Substitutions in a nanobody designed against a DUF7574 domain-containing protein

The target was a DUF7574 domain-containing protein, possibly a single domain of it, with this sequence: MAAFTKYDHSTGSYKAVPGTEDFIEVDVADTGGYSWSAFGVYFSPSARRYFWLSDSGCSCYSYGEYVASIEDFENGSREDALRAAKAEVTVPTKEDRWGDYFTQDQRDRILAAIRNFDEAAAAKEATK

The starting nanobody, numbered sequentially along its chain, was: EVQLVESGGGLVQAGGSLRLSCVASGITLSNKPLAWYRQPPGNERDWVATIILRLTVYADSVKGRFTVSRDNAKNTLYLQMNSLEPEDTATYYCWDGNNNIWGQGTLVTVSS

In silico complex, binder last:
């Protein structure tokens, strides 16, 4: 179980974002760099749904820094998550590659991870 | 000790409504993943609905007819069931997803 966590400045420790305690990471694509973009996909066995977060920023901002709860994630079926990943994890042509960008390997990997994620096994383990 | 106790089941005619309650003791339900499941006679337990904070999700078979809700002050989870069909006949269980705790169940029988 790998809750979505972020740094809590008031306690100096990482804390689970409310509602995300049962999240299982499906995959995260992250360009890295100073002008980064990232797209993470998670599955909640108790909600029987995928959750995802598309975010971008500079070196002064971290992925998901402003997320307050599970309610700040988009959510839906596997097909909804695939649609979102296809829309957000785009790969530029060589002529259009400027700055930080997602690679084809990242796109292929995250799409395969969503397609192949075993929801039934996750749900059964959660109620076991 | 942690307990979940369901109530509100009974016999109802098709098209009718019932509201089920699940009262928790020994834990606070406020931000926990909570769900309703049901077990039709002679069948496996099926997922019905989940609530996490204010996010609600439903099985396709009950979407639009059932509403899950929570009253934090009463530490109680509810399931409002409208437009009941004979296929909704089952024992209904509440489930605390964080602790994997089940209630004892409450029987709902929908007659045609």
């Amino acid at each position: 179980m790998a809750a979505f966590t972020k740094y809590d400045h008031s306690t100096g420790s990482y804390k689970a974002v409310p509602g995300t305690e049962d999240f299982i990471e499906v995959d995260v694509a992250d360009t890295g760099g100073y002008s980064w973009s990232a797209f993470g996909v998670y599955f909640s066995p108790s909600a029987r749904r995928y959750f995802w977060l598309s975010d971008s920023g500079c070196s002064c901002y971290s992925y998901g820094e402003y997320v307050a709860s599970i309610e700040d994630f988009e959510n839906g079926s596997r097909e909804d998550a695939l649609r979102a990943a296809k829309a957000e994890v785009t790969v530029p042509t060589k002529e259009d590659r400027w700055g930080d960008y997602f690679t084809q390997d990242q796109r292929d990997r995250i799409l395969a991870a969503i397609r192949n994620f075993d929801e039934a096994a996750a749900a059964k383990e959660a109620t076991k | 000790e942690v307990q979940l106790v369901e109530s509100g089941g009974g016999l109802v005619q098709a098209g009718g409504s019932l509201r089920l309650s699940c009262v928790a003791s020994g834990i606070t339900l406020s931000n926990k993943p909570l769900a309703w499941y049901r077990q039709p006679p002679g069948n496996e337990r099926d997922w019905v609905a989940t609530i996490i904070l204010r996010l609600t999700v439903y099985a396709d078979s009950v979407k639009g007819r059932f509403t899950v809700s929570r009253d934090n002050a009463k530490n109680t989870l509810y399931l409002q069931m409208n437009s009941l069909e004979p296929e909704d006949t089952a024992t209904y269980y509440c489930w605390d997803g964080n602790n994997n705790i089940w209630g004892q169940g409450t029987l709902v029988t929908v007659s045609s």

All structures were predicted, and every outcome was computed from their interfaces rather than measured.

Trial 1 made L53I+R54L+V57L in the binder's CDR2. Leu53 had rested against target Pro18 and Ile70, Arg54 had formed a salt bridge and a backbone hydrogen bond with target Glu71, and Val57 had met target Ala47 and Arg49. The combination was predicted to destabilize the complex severely. No reliable pose emerged. Leucine cannot form a salt bridge, which may have mattered, but the three effects were inseparable.

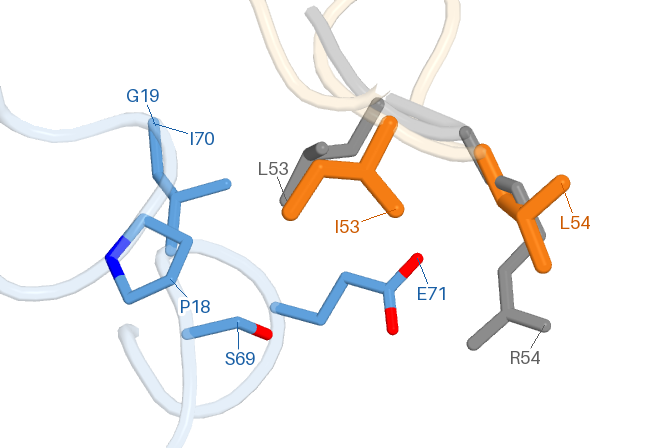
L53I and R54L near target Pro18, Ile70 and Glu71, with old side chains gray, new ones orange and target residues blue. In every panel, a dashed line is a polar contact in that particular model; some don't hold up in repeat predictions, and the text doesn't count them.

Trial 2 tested I52D at a CDR2 residue that lay against target Gly19 and Ile70. It produced a large predicted loss, and the binder could not be placed with confidence. A carboxylate on this nonpolar patch would probably shed water without gaining a partner.

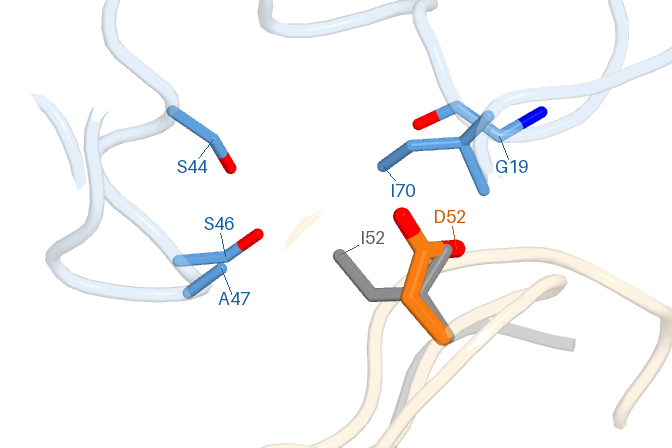
I52D overlaid on the earlier pose, near target Gly19 and Ile70.

Trial 3 combined P33S+I52R+L53V. Pro33, in CDR1, had only grazed target Ser46, while Ile52 and Leu53 had covered target Gly19, Pro18 and Ile70. The variant underperformed badly in silico and had no dependable pose. A charge at position 52 was again a plausible cause, though it was not isolated.

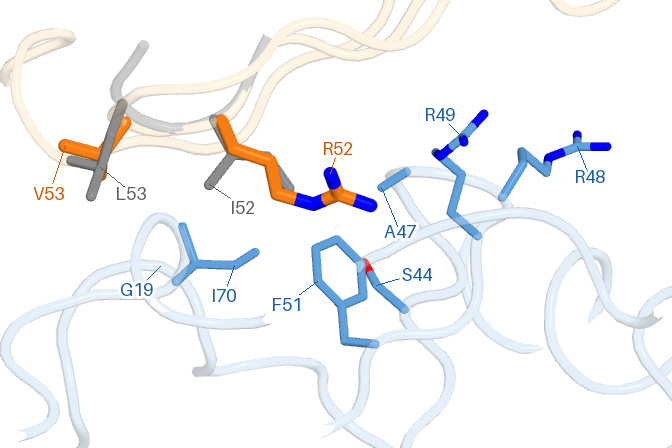
I52R and L53V overlaid on the earlier pose, near target Gly19, Phe51 and Ile70.

Trial 4 introduced P33Y+R54H+V57W, replacing the residues that met target Ser46, Glu71 and the Ala47/Arg49 pair, respectively. The result was a predicted loss. Tyr33 hydrogen-bonded to the target loop at Gly19, Glu21 and Asp22, and Trp57 reached target Phe51 and hydrogen-bonded to Asn75. His54 still touched Glu71 but lacked both of arginine's polar bonds, a cost the added contacts may not have offset.

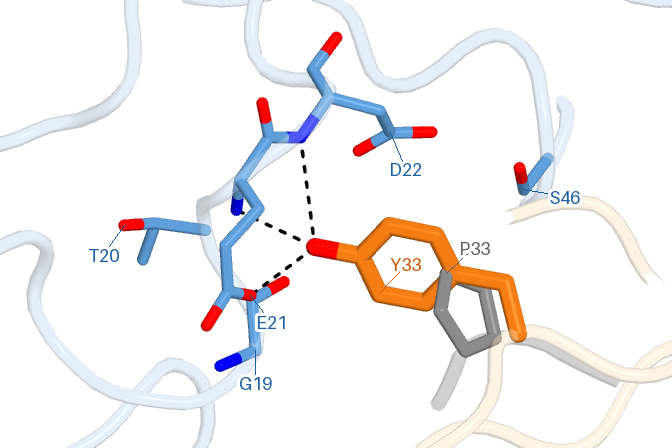
P33Y beside target Gly19, Glu21, Asp22 and Ser46.

Trial 5 made I52V, shortening the side chain over target Gly19 and Ile70. The variant performed about as well in silico as the starting design, which remained the running best. Valine kept both contacts, suggesting that nonpolar character mattered more here than one extra carbon.

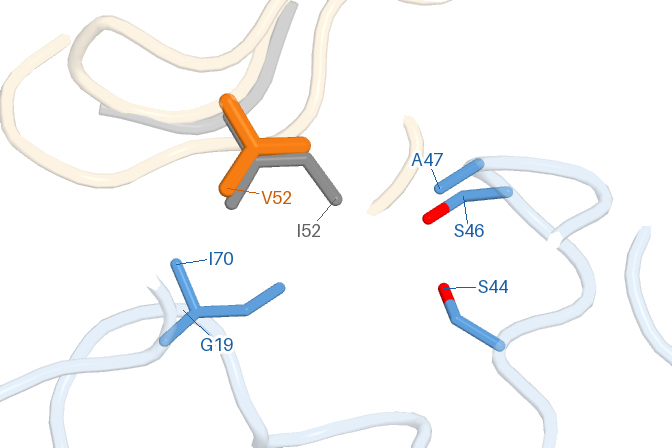
I52V beside target Gly19 and Ile70.

Trial 6 tested P33Q+T50W+I52K. Pro33 had brushed target Ser46, and Ile52 had touched Gly19 and Ile70. Thr50, in CDR2, had sat against target Ser46 and Ala47, hydrogen-bonding to the Ser46 backbone. A large predicted loss followed, with the binder's placement uncertain. Crowding by tryptophan or the charge of lysine could each have been responsible.

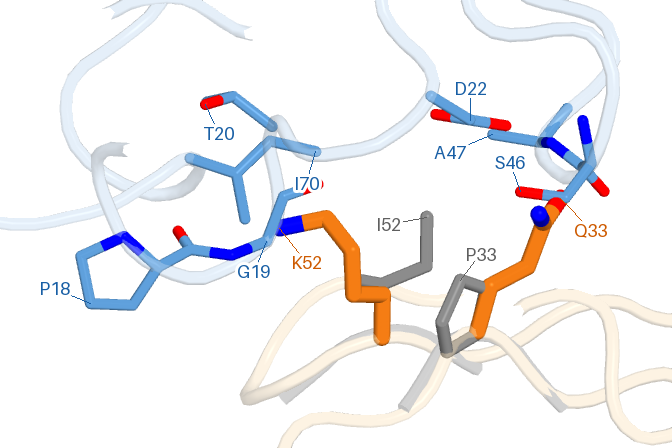
P33Q and I52K overlaid on the earlier pose, near target Gly19, Asp22, Ser46 and Ile70.

Trial 7 made V57F, where valine had contacted target Ala47 and Arg49. This substitution was predicted to stabilize the complex and entered the running best. Phe57 kept both contacts and added target Phe51. Binder Leu55 lost Phe51, but it and Leu53 gained contact with Glu71. The ring probably covered the surface between Arg49 and Phe51 more fully than valine had.

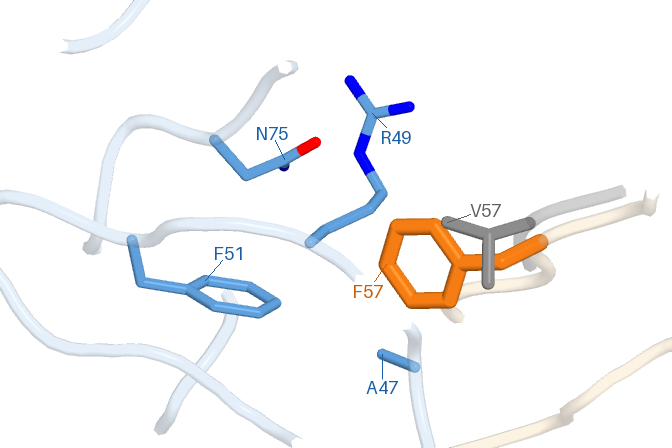
V57F beside target Ala47, Arg49 and Phe51.

Trial 8 tested W95L in CDR3, where tryptophan had lain against target Ser46 and Thr127. It underperformed the running best in silico. Leu95 scarcely reached Thr127, and although binder Tyr37 gained a hydrogen bond to target Arg48, this apparently did not make up for the lost packing.

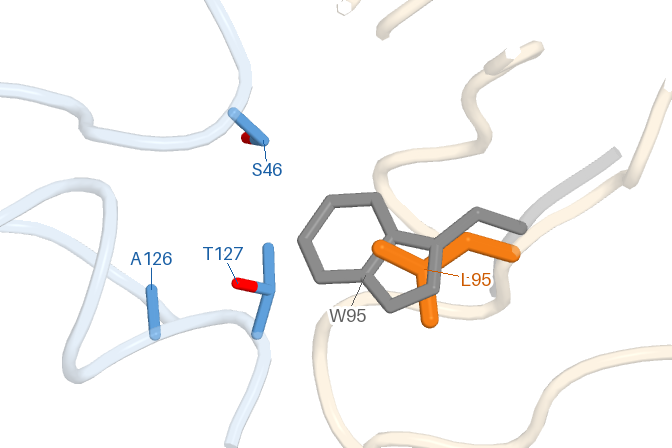
W95L near target Ser46, Ala126 and Thr127.

Trial 9, F57W, enlarged the ring that touched target Ala47, Arg49 and Phe51. It was predicted to destabilize the complex. Tryptophan met the same three residues, so the contacts did not explain the difference, though the bulkier ring may have fitted less well.

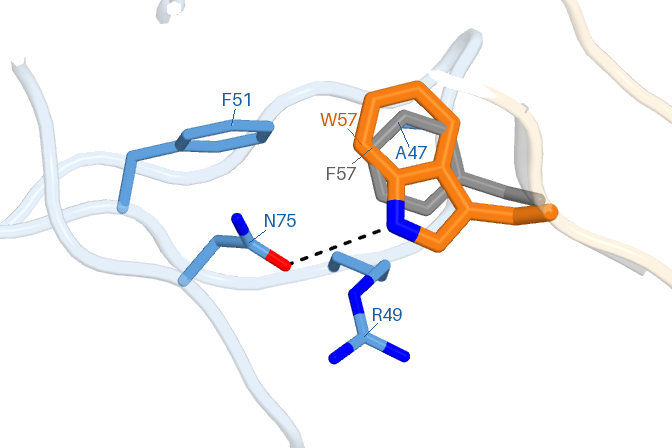
F57W beside target Ala47, Arg49 and Phe51.

Trial 10 introduced L55K at a CDR2 residue lying against target Ile70 and Glu71. The predicted loss was large. Lys55 touched Glu71 without forming a salt bridge and lost Ile70. New contacts appeared elsewhere, from binder Lys32 to target Glu21 and from binder Pro33 and Trp47 to target Ser46. These seemed a poor exchange for a nonpolar side chain at position 55.

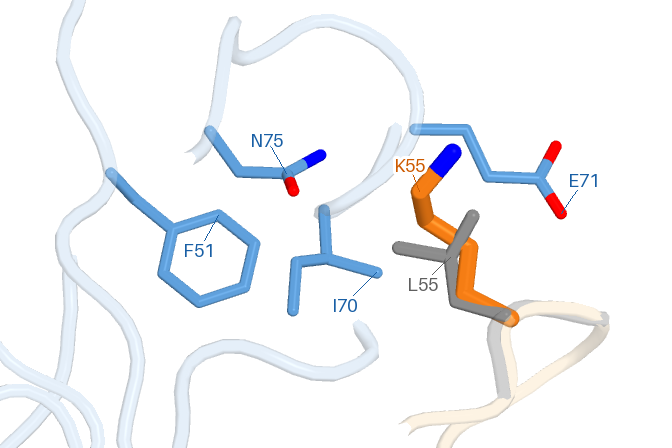
L55K near target Phe51, Ile70 and Glu71.

Trial 11 placed the opposite charge at the same Ile70/Glu71 contact with L55E. The variant fell far behind the running best in silico and yielded no credible pose. Repulsion from target Glu71 may have contributed, but the results with both charges pointed to a preference for hydrophobic packing.

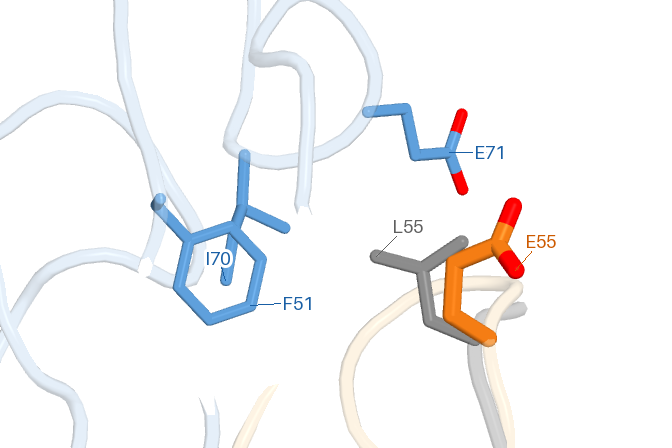
L55E overlaid on the earlier pose, near target Phe51, Ile70 and Glu71.

Trial 12 made N31D in CDR1, where asparagine had no consistent target contact. It gave a predicted gain and was carried forward alongside V57F. Asp31 only skimmed target Pro18 and Gly19, and binder framework residue Trp47 gained contact with target Ala47. These small changes offered no clear explanation.

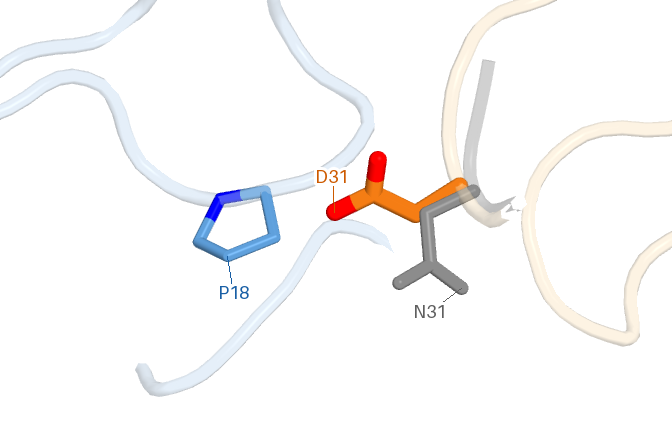
N31D near target Pro18.

Trial 13 tested P33Y alone, with proline now resting on target Ser46. The variant underperformed in silico. Tyr33 kept Ser46 and hydrogen-bonded to the backbone of target Glu21 and Asp22 and to the Asp22 side chain. As in trial 4, extra bonds to this loop did not bring a better result, perhaps because proline's rigidity helped shape CDR1.

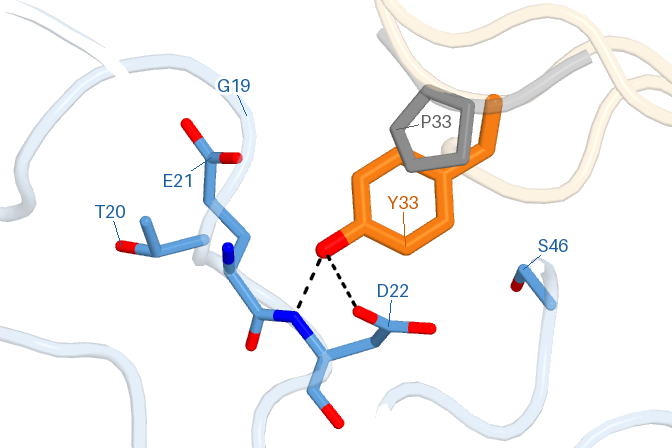
P33Y beside target Glu21, Asp22 and Ser46.

Trial 14 combined T50F+L55S+N100W. Thr50 had hydrogen-bonded to the backbone of target Ser46, Leu55 had covered Ile70 and Glu71, and Asn100, in CDR3, had hydrogen-bonded to the backbone of target Lys128. The set was predicted to destabilize the complex greatly, and no trustworthy pose was found. Replacing two hydrogen-bonding residues with large rings and shrinking a hydrophobic one could all have contributed.

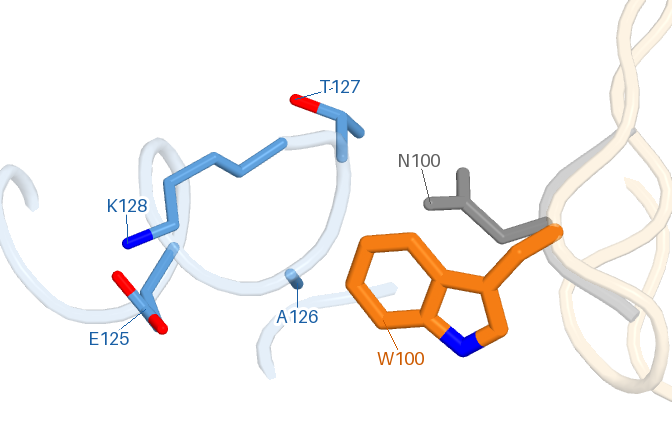
N100W overlaid on the earlier pose, near target Ala126, Thr127 and Lys128.

Trial 15 made R54Y, replacing the arginine that lay along target Glu71 and formed a salt bridge with it. A predicted loss resulted. Tyr54 made only marginal contact with Glu71, and binder Trp47 lost target Ala47. The neutral ring probably matched the glutamate less well than a long, positively charged side chain.

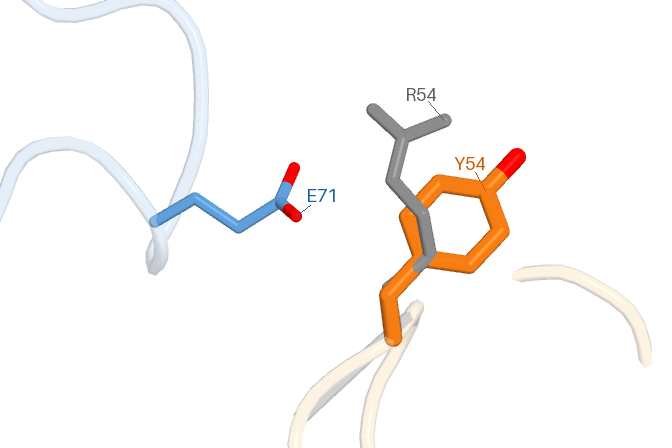
R54Y near target Glu71.

Trial 16 tested D31T+R54K+F57V. Asp31 had grazed target Pro18 and Gly19, Arg54 had paired with Glu71, and Phe57 had spanned Ala47, Arg49 and Phe51. The variant underperformed by a wide margin in silico. Thr31 remained peripheral, Lys54 made a backbone hydrogen bond to Glu71 but no salt bridge, and Val57 retained only Arg49. Removing both earlier gains along with the salt bridge probably accounted for the decline.

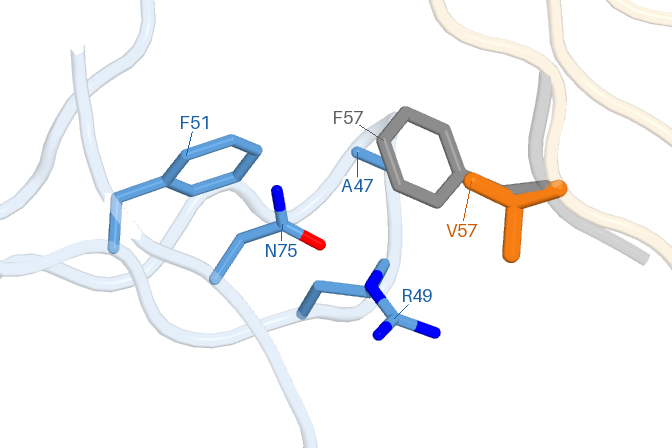
F57V near target Ala47, Arg49 and Phe51.

Trial 17 introduced L53A+W95H+N98A. Leu53 had touched target Pro18 and Glu71, Trp95 had met Ser46 and Thr127, and Asn98, in CDR3, had lacked a stable contact. The variant outperformed the running best in silico and replaced it. Ala53 kept Glu71, His95 lightly touched target Ala126 and Thr127, and Ala98 met target Glu21. Binder Pro33 gained target Gly19, Glu21 and Asp22, while Trp47 lost Ala47 and Leu55 lost Ile70. Smaller side chains may have let the binder settle against the Gly19–Asp22 loop, offsetting the kind of packing loss seen with W95L, but no single substitution could be credited.

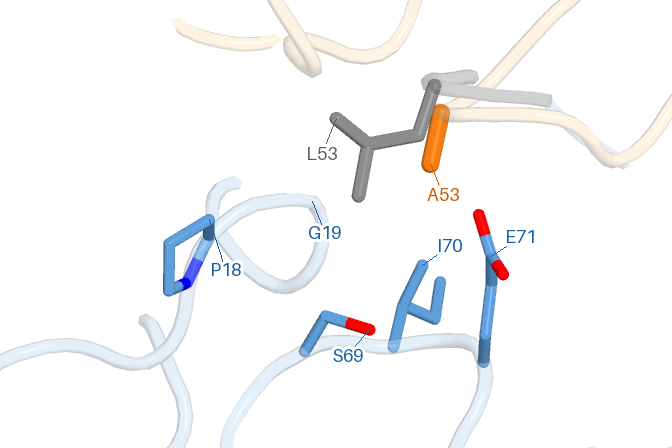
L53A near target Pro18, Ile70 and Glu71.

The best design overall carried N31D+L53A+V57F+W95H+N98A. It far outperformed the starting design in silico, had a confidently predicted interface, and had this sequence: EVQLVESGGGLVQAGGSLRLSCVASGITLSDKPLAWYRQPPGNERDWVATIIARLTFYADSVKGRFTVSRDNAKNTLYLQMNSLEPEDTATYYCHDGANNIWGQGTLVTVSS

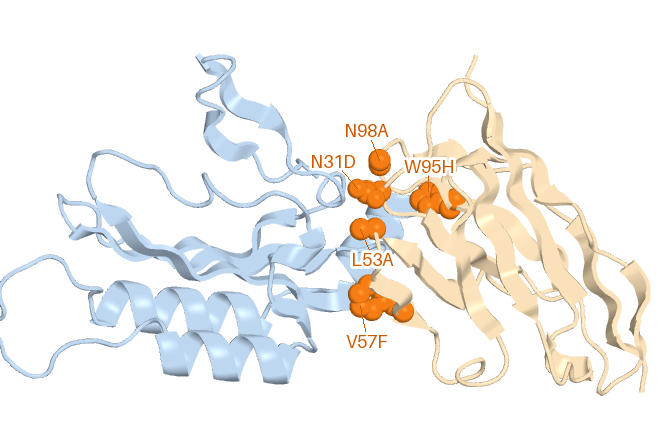
The whole final complex, with the target pale blue, the binder pale orange and side chains that differ from the start as orange spheres.

The predictions favored an interface carried mainly by CDR2. Its preferred residues were isoleucine or valine at 52 over target Gly19 and Ile70, leucine at 55 near Phe51 and Glu71, and phenylalanine, rather than valine or tryptophan, at 57 across Ala47, Arg49 and Phe51. Arginine was favored at 54 beside target Glu71, although the final model showed packing and a backbone hydrogen bond there without the salt bridge. Binder Trp47, Thr50 and Asn100 hydrogen-bonded to the target backbone at Ser46 or Lys128, and Trp102 rested on Thr127, but none was tested alone. At the edge, the predictions favored Asp31 and Pro33 in the binder, with Ala53, His95 and Ala98 supported only as a set. They disfavored charges at 52 or 55, tyrosine at 33 or 54, leucine at 95 and, on evidence from combined substitutions only, large rings at 50.